Client: My target is a bacterial response regulatory domain-containing protein. What chemical problem does the site pose for a nanobody?

Consultant: The surface is mostly helical and mixes charged side chains with exposed hydrophobic ones. A binder has to cover the greasy parts while leaving the neighbouring charges either paired or in water. The structures and binding outcomes discussed here are all computed, not measured.

Client: Here is the target: MRKLKILLVDDDLRNSMLLKRFLEEEDYRVTYANNGKEAWELFQPLKPDLVLLDINMPEMDGFQVARKIREKDKSVIIFFLTDRTEISDRLKGFSLKGNDYIPKPFYPEELIAKIRERLGDLDDNENNYRYQLGYIIFDYSLCMIELNSISQKMSVRQADILKILADNINSVVDRNYILDKIWGCDSYSNSLSLNVQITYLRKMLKIDRTLFISSIKKRGYILKVIKATP

And here is the starting nanobody: QVQLVESGGGLVQAGGSLRLSCAASGSTFSDYSFGWYRQAPGKQRELVAAILTSGSAVYGDFVKGRFTISRGNAKNTVYLQMNSLSVEDTAVYYCAALEYLGGTSSYDYWGQGTQVTVSS

A model of the two together, with the target as the first chain:
């Protein structure tokens, strides 16, 4: 029953009012800010569930706003609204899983679908984003693993890959599925990137000897737990 | 840094009015946005109203036009005018200040709270 609260940050008033109306017709509660200063001032009192954030704004761009928000809240979902080519290079500096982007132009239905995918039912507690993997606790929303009071942070890309494997624990996940889900295609460059990310994940998981990632020839990867817990 | 002191709370009959004040000291008043929050026993703290550095205001859904937030820059004071009060408005009301984006640190400053009790 609770309406999702959306903070929409965009310096283009006309387009923003159209988007705001569309979202409100879909039963979202939308508050508009036309610059980064307003966005920051509104964020704390509103405590939104989602921030829709245009990158290209005068004086304080959307990355600066996102960084300031992340100083206070590492879990709020942020969708960047921007040109695909420009955003991809600049987003590499953000490691938190809560970030995504919506390339312009977009159909409103595409935005709604991404909102539902990421925020679906807010009555789902943080347990849908926390995994007990052997002795490690993996927090997908914070892009972190923890064992014995030791925490390690990972990139958004690493967290995405680990979540796919964790959702299919003890089952093979096809390489092409991972490539399509994470990068949208299975290019040679993306395949090399996956290899690098799997190597990092293996290093991170070595602190738990009951947990390992195996390569399955001609298939993909499997995240195994050797101690069976029901 | 800023210090906040609330006043103006008390006992009021349903349908009545109260004006809360939040005196701010210690820093340049115009650099902060301010908010009024409330917390009733057994409930989570909730936004009542916020006023930005521009003077623009936002309100919680339950306010329904009954309350008005304002700021008096000459007196370094934030006000909350509360009209048409009901028993459901009984709570401790807190003033808060948020530092500007672009400062060297982000601190949330809170007052001690003032009790508002609405009798039927």
């Amino acid at each position: 029953m609770r309406k999702l609260k959306i903070l929409l940050v965009d310096d283009d008033l006309r387009n923003s009012m159209l988007l705001k109306r569309f979202l409100e017709e879909e039963d979202y509660r939308v508050t508009y800010a036309n610059n980064g200063k307003e966005a920051w001032e509104l964020f704390q009192p509103l405590k939104p569930d989602l921030v829709l954030l245009d990158i290209n704004m005068p004086e304080m761009d959307g990355f600066q706003v996102a960084r300031k928000i992340r100083e206070k809240d590492k879990s709020v979902i942020i969708f960047f609204l921007t040109d695909r080519t420009e955003i991809s290079d600049r987003l590499k500096g953000f490691s938190l899983k809560g970030n995504d982007y919506i390339p312009k132009p977009f159909y409103p239905e595409e935005l709604i679908a991404k909102i539902r995918e990421r925020l679906g039912d807010l009555d789902d507690n943080e347990n849908n984003y926390r995994y007990q993997l052997g002795y490690i606790i993996f927090d997908y929303s914070l892009c972190m693993i923890e064992l014995n009071s030791i925490s390690q942070k990972m990139s958004v890309r690493q967290a995405d890959i680990l979540k796919i494997l964790a959702d299919n624990i003890n089952s093979v996940v096809d390489r092409n599925y991972i490539l399509d889900k994470i990068w949208g295609c299975d290019s040679y460059s993306n395949s090399l990137s996956l290899n690098v990310q799997i190597t990092y994940l293996r290093k991170m998981l070595k602190i738990d000897r009951t947990l390992f990632i195996s390569s399955i020839k001609k298939r993909g990867y499997i995240l195994k737990v050797i101690k069976a817990t029901p | 840094q800023v210090q906040l002191v609330e006043s103006g709370g008390g006992l009021v009959q349903a349908g009545g009015s109260l004006r809360l004040s939040c005196a701010a000291s210690g820093s340049t008043f115009s650099d902060y946005s301010f908010g009024w929050y409330r917390q009733a026993p057994g409930k989570q703290r909730e936004l009542v109203a916020a006023i930005l550095t521009s003077g623009s205001a936002v309100y919680g859904d339950f306010v329904k036009g009954r309350f008005t937030i304002s700021r008096g820059n000459a007196k370094n004071t934030v006000y909350l005018q509360m009209n048409s009060l009901s028993v459901e408005d009984t709570a401790v009301y807190y003033c808060a200040a948020l530092e500007y984006l672009g400062g060297t640190s982000s601190y949330d400053y809170w007052g001690q709270g003032t009790q508002v009790t609405v009798s039927s």

Numbering runs sequentially along each chain. What does the binder mutation Glu99Gln do?

Consultant: Glu99, in CDR3, makes a backbone hydrogen bond with target Trp40. The mutation is predicted to be neutral, so the start remains the baseline. The pose shifts and Gln99 has no steady contact, but binder Tyr100 now reaches target Trp40 and Met60, which may compensate.

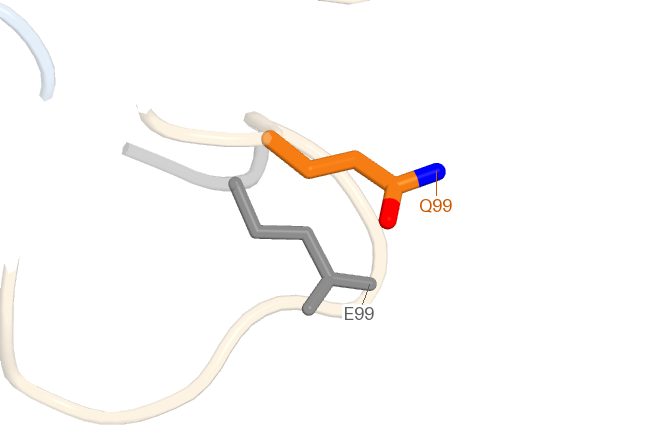
Glu99Gln, with the old side chain gray and the new one orange; target residues, blue in other close-ups, are too distant to draw. Throughout, dashed lines are the polar contacts of just the one model drawn; only those that persist from model to model count as bonds in the text.

Client: What about Thr53Arg?

Consultant: Thr53, in CDR2, lies against target Lys37 and Glu41 and hydrogen-bonds to both. Computed binding is about unchanged, and the baseline stays. The nanobody adopts a different pose, however, with Arg53 against target Tyr107 and salt-bridged to Glu109, so this does not show that arginine suits the original site.

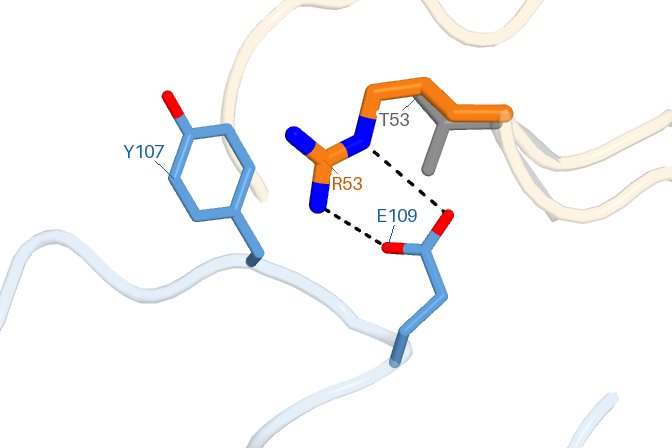
Thr53Arg with target Tyr107 and Glu109, the old binder overlaid on the new pose.

Client: And Ser106Arg?

Consultant: Ser106, in CDR3, only grazes target Lys72. This variant is predicted to be deleterious and is dropped. No reliable pose emerges, though repulsion between arginine and that lysine is a plausible cause.

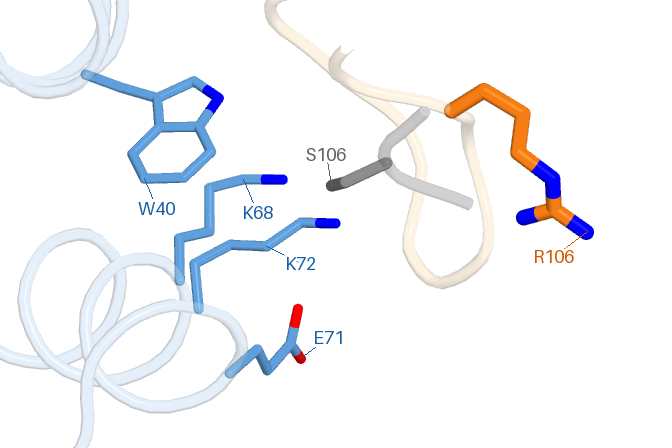
Ser106Arg with target Trp40, Lys68, Glu71 and Lys72.

Client: How does Tyr59Leu fare?

Consultant: Tyr59, in CDR2, makes marginal contact with target Arg29. Computed binding goes down, so tyrosine stays. The variant has no dependable pose, and so slight a contact does not explain the loss.

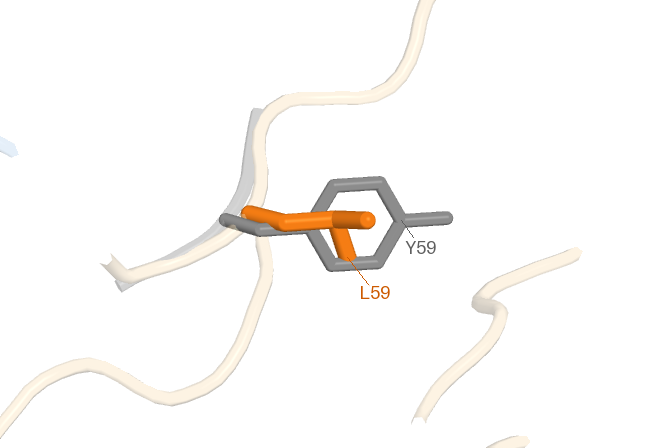
Tyr59Leu overlaid on the earlier pose, with no target residue near enough to draw.

Client: What happens with Leu101Trp?

Consultant: Leu101, in CDR3, rests against target Trp40, Met60 and Lys68. Computed binding goes up sharply, and this variant becomes the baseline. In a shifted pose, Trp101 contacts target Gly36, Lys37, Trp40, Gln64, Val65 and Lys68. Binder Gly103 gains a backbone hydrogen bond to target Lys68, while framework Tyr37 leaves target Pro45. The broad indole ring probably fills the space between two helices better than leucine does.

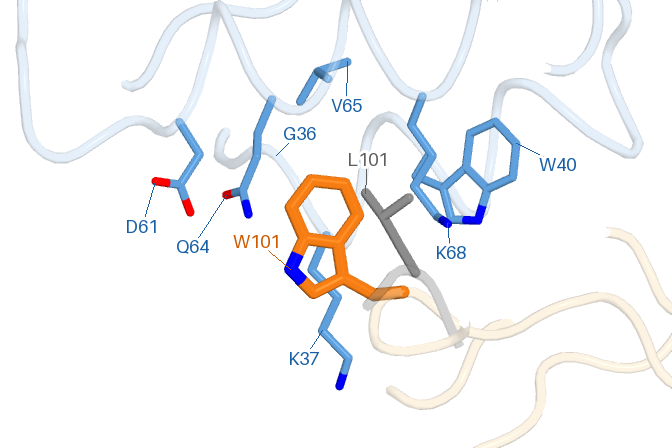
Leu101Trp in the new pose, with target residues including Gly36, Lys37, Trp40, Gln64, Val65 and Lys68.

Client: What about Thr53Lys + Val58Leu?

Consultant: In CDR2, Thr53 hydrogen-bonds to target Lys37 and Glu41, and Val58 touches target Leu42. The pair is predicted to be strongly deleterious and is not kept. The pose becomes uncertain. Lysine might forfeit threonine's hydrogen bonds, or leucine might crowd the interface, but their effects cannot be separated.

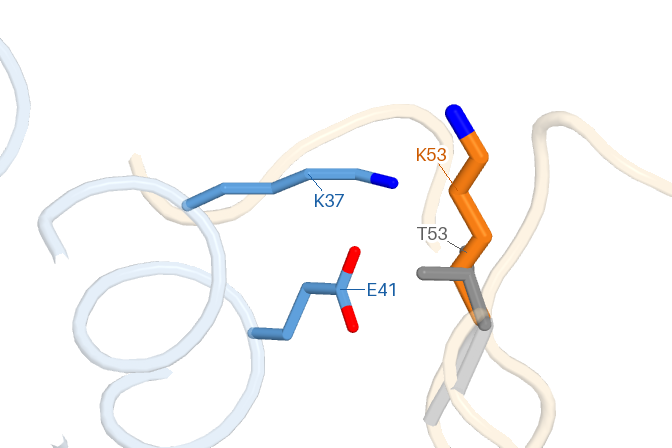
Thr53Lys overlaid on the earlier pose, with target Lys37 and Glu41.

Client: And Leu98Asp?

Consultant: Leu98, in CDR3, sits against target Gln44 and Pro45. Computed binding goes down steeply, and leucine is retained. There is no trustworthy pose to inspect. Aspartate would probably remove hydrophobic contact and bury a charge without a partner.

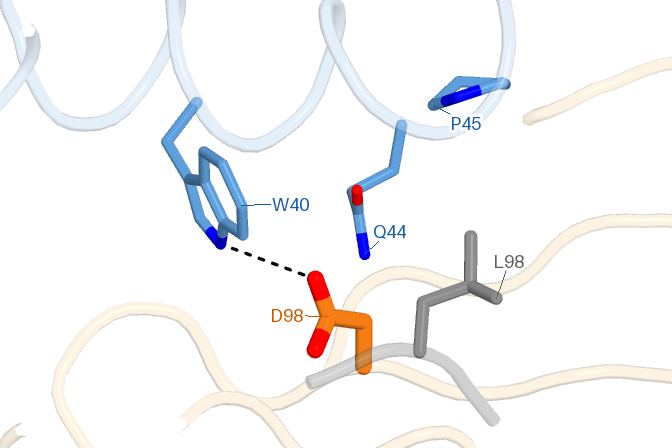
Leu98Asp with target Trp40, Gln44 and Pro45.

Client: What does Trp101Gln do?

Consultant: Binder Trp101 spans the target helices carrying Trp40 and Val65. Replacing it is predicted to be highly deleterious, so the baseline holds. Gln101 finds no lasting contact. As the pose shifts, binder Tyr100 settles against target Lys37, Trp40 and Glu41, while binder Glu99 loses its backbone hydrogen bonds and its salt bridge to target Lys68. A flexible amide apparently cannot replace the ring's broad surface.

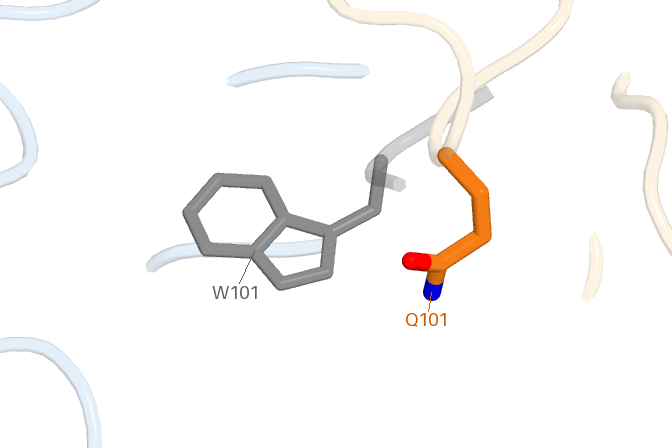
Trp101Gln in the new pose, with no target residue close enough to draw.

Client: How about Leu52Arg?

Consultant: Leu52, in CDR2, covers target Glu41 and Leu42. Computed binding goes far down, and the mutation is discarded. No clear pose results. Although a glutamate is nearby, the space may be too tight and too hydrophobic for a long, charged side chain.

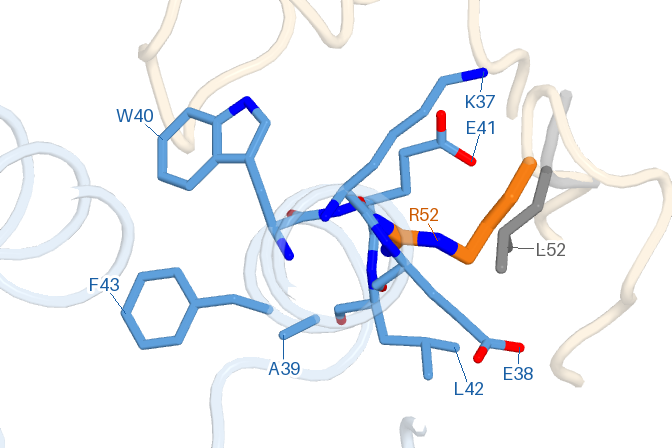
Leu52Arg overlaid on the earlier pose, with target Lys37 through Phe43.

Client: And Ser106Thr?

Consultant: Binder Ser106 still just brushes target Lys72. The prediction is neutral, so serine stays. Thr106 makes a backbone hydrogen bond with that lysine in a shifted pose. A small, uncharged residue seems tolerated here, but an added hydrogen bond need not improve predicted binding.

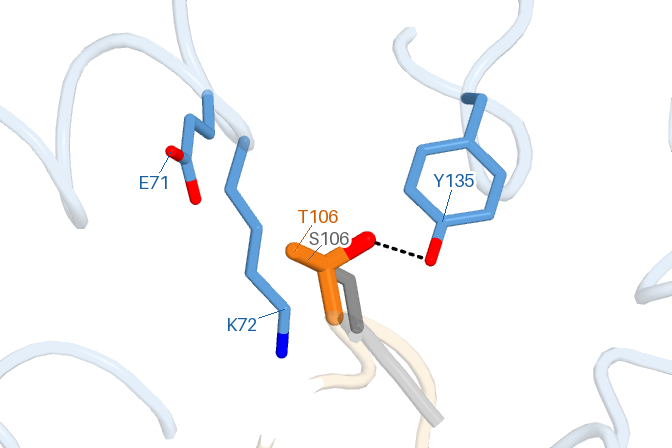
Ser106Thr in the new pose, with target Glu71, Lys72 and Tyr135.

Client: What about Ser56Arg?

Consultant: Ser56, in CDR2, has no consistent target contact. The mutation is predicted to be beneficial and joins Trp101 in the baseline. Arg56 forms a salt bridge with target Glu38, hydrogen-bonds to the backbone of target Tyr32 and lies against target Leu42. Binder Trp101 also gains contact with target Met60 and a backbone hydrogen bond to Lys68. Arginine's length probably lets it reach partners that serine cannot.

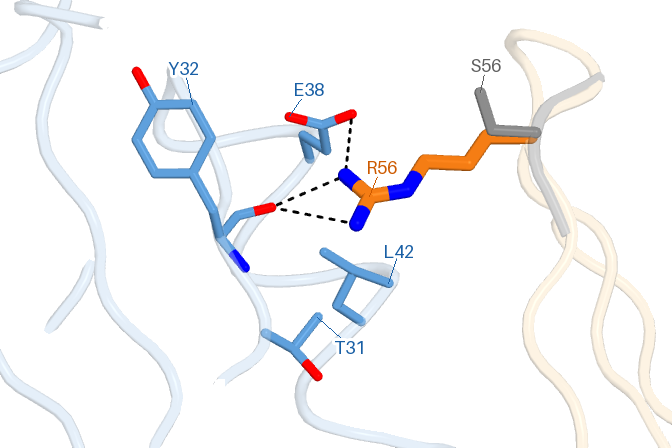
Ser56Arg in the new pose, with target Thr31, Tyr32, Glu38 and Leu42.

Client: How does Leu52Phe fare?

Consultant: Binder Leu52 still sits on target Glu41 and Leu42. A large deleterious effect is predicted, so leucine remains. The pose is unresolved. Since phenylalanine is hydrophobic yet fares poorly like arginine, size or shape probably matters here.

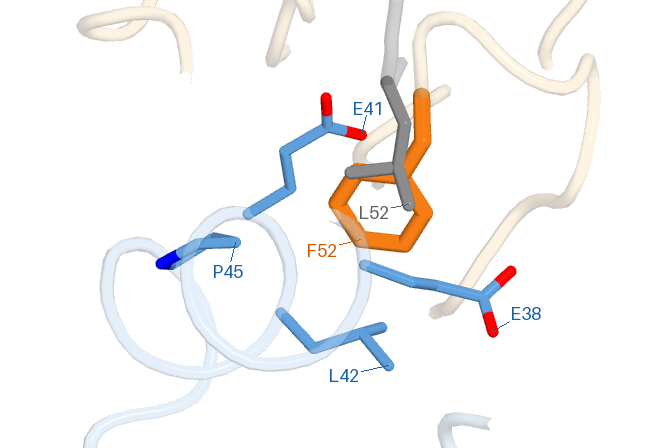
Leu52Phe with target Glu38, Glu41, Leu42 and Pro45.

Client: What happens with Glu99Gln + Tyr100Met?

Consultant: In CDR3, Glu99 has backbone hydrogen bonds to target Trp40 and Gln44, plus salt bridges to Lys68 and Lys72. Tyr100 only skims target Trp40 and Lys68. Computed binding goes up, and both mutations enter the baseline.

Gln99 keeps the backbone bonds without the salt bridges, and Met100 adds a backbone hydrogen bond to target Trp40. Some contacts elsewhere lapse, including that of binder Gly103 with target Lys68, so the contacts do not readily explain the gain. Glu99Gln alone is neutral, but on a different baseline, so neither mutation can take sole credit.

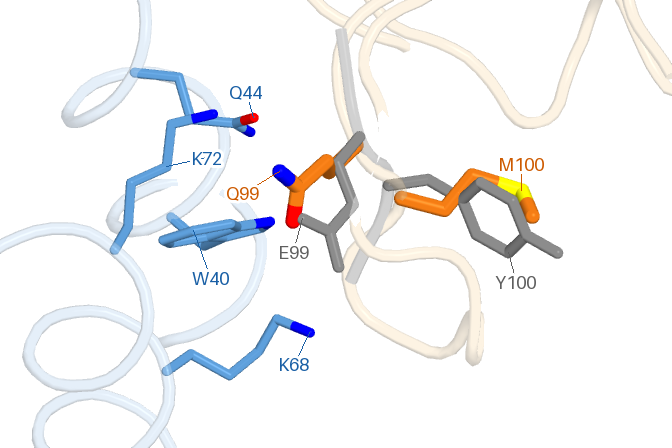
Glu99Gln + Tyr100Met with target Trp40, Gln44, Lys68 and Lys72.

Client: And Ala50Tyr + Asp108Gln?

Consultant: Ala50, in CDR2, touches target Pro45, and Asp108, in CDR3, forms a salt bridge with target Lys72. Computed binding goes down sharply, and neither mutation is kept. Tyr50 still meets the proline, but the pose shifts and Gln108 merely grazes target Gly184 and Cys185. Binder Ser33, Thr53 and Arg56 all lose packing contacts. Tyrosine's bulk, the missing salt bridge or both could be responsible.

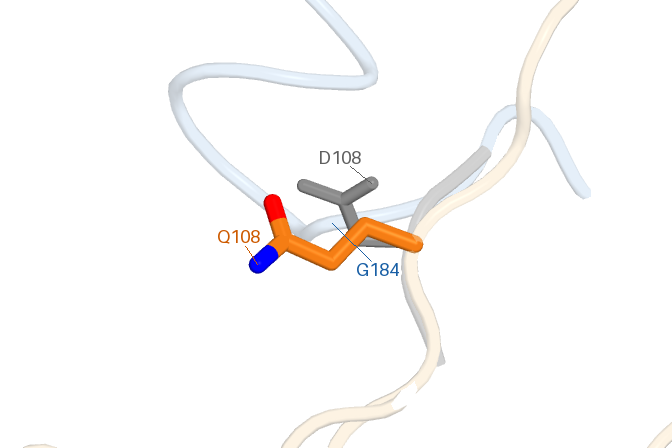
Asp108Gln in the new pose, with target Gly184.

Client: What does Arg56Ile do?

Consultant: Binder Arg56 engages target Tyr32, Glu38 and Leu42. The variant is predicted to be strongly deleterious, so arginine stays. Ile56 hardly reaches target Glu38, and the shifted pose separates binder Val58 from target Leu46. Isoleucine likely lacks the reach, charge and hydrogen-bond donors that suit this spot.

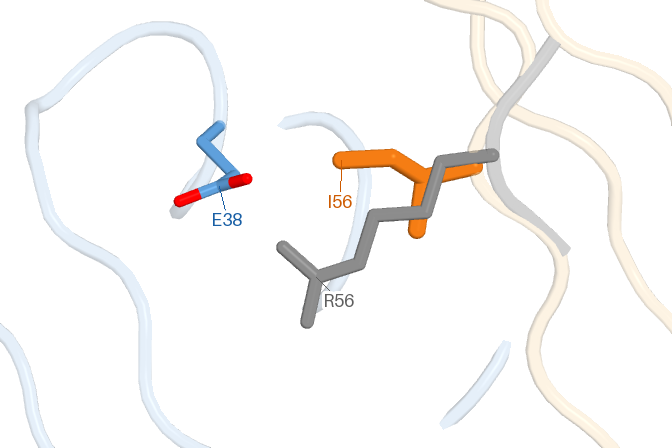
Arg56Ile in the new pose, with target Glu38.

Client: How about Trp101Gly?

Consultant: Binder Trp101 nestles among target Gly36, Lys37, Trp40, Gln64, Val65 and Lys68. Computed binding goes down, leaving the baseline unchanged. Gly101 makes no stable contact, and in the shifted pose binder Arg56, Val58 and Leu98 come away from target Leu42, Leu46 and Pro45, respectively. This suggests that the ring helps position the wider interface.

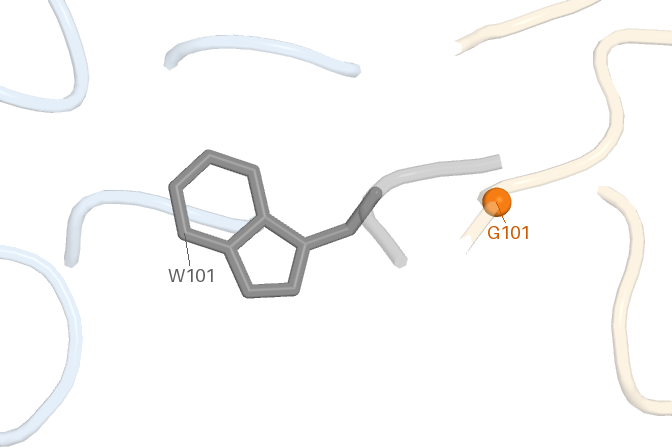
Trp101Gly in the new pose, with no target residue within drawing range.

Client: Which design ranks best overall?

Consultant: The one carrying Ser56Arg + Glu99Gln + Tyr100Met + Leu101Trp. Its predicted binding is far better than the start's, and its interface is modelled with confidence.

Its sequence is: QVQLVESGGGLVQAGGSLRLSCAASGSTFSDYSFGWYRQAPGKQRELVAAILTSGRAVYGDFVKGRFTISRGNAKNTVYLQMNSLSVEDTAVYYCAALQMWGGTSSYDYWGQGTQVTVSS

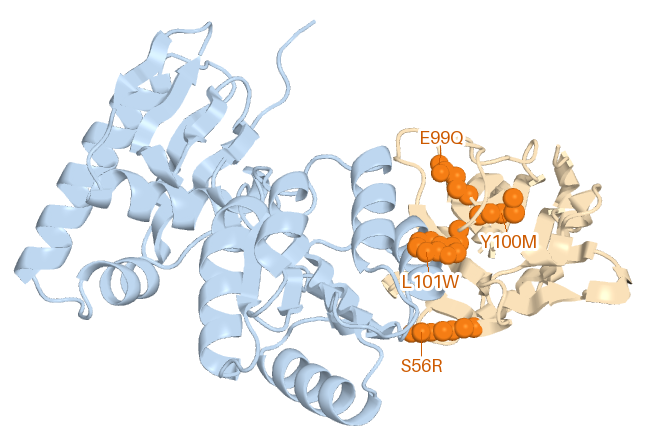
The final complex, with the target pale blue, the binder pale orange and side chains that differ from the start as orange spheres.

Client: So what does this target want from a binder?

Consultant: The predictions favor tryptophan at binder position 101, between the target helices, and arginine at 56, reaching target Glu38 and the Tyr32 backbone. They favor leucines at 52 and 98, covering the target helix from Glu41 to Pro45. Binder Gln99 and Met100 are preferred as a pair, with backbone hydrogen bonds to target Trp40. Binder Ala50, Thr53, Val58 and Asp108 look worth keeping, though the losses there come only from paired mutations, and so does Tyr59, for unclear reasons.

The predictions argue against glutamine or glycine at 101, isoleucine at 56, bulkier residues at 52, a negative charge at 98 and arginine at 106. Overall, they favor hydrophobic side chains sized to their space, with charges placed where they have both room and a partner.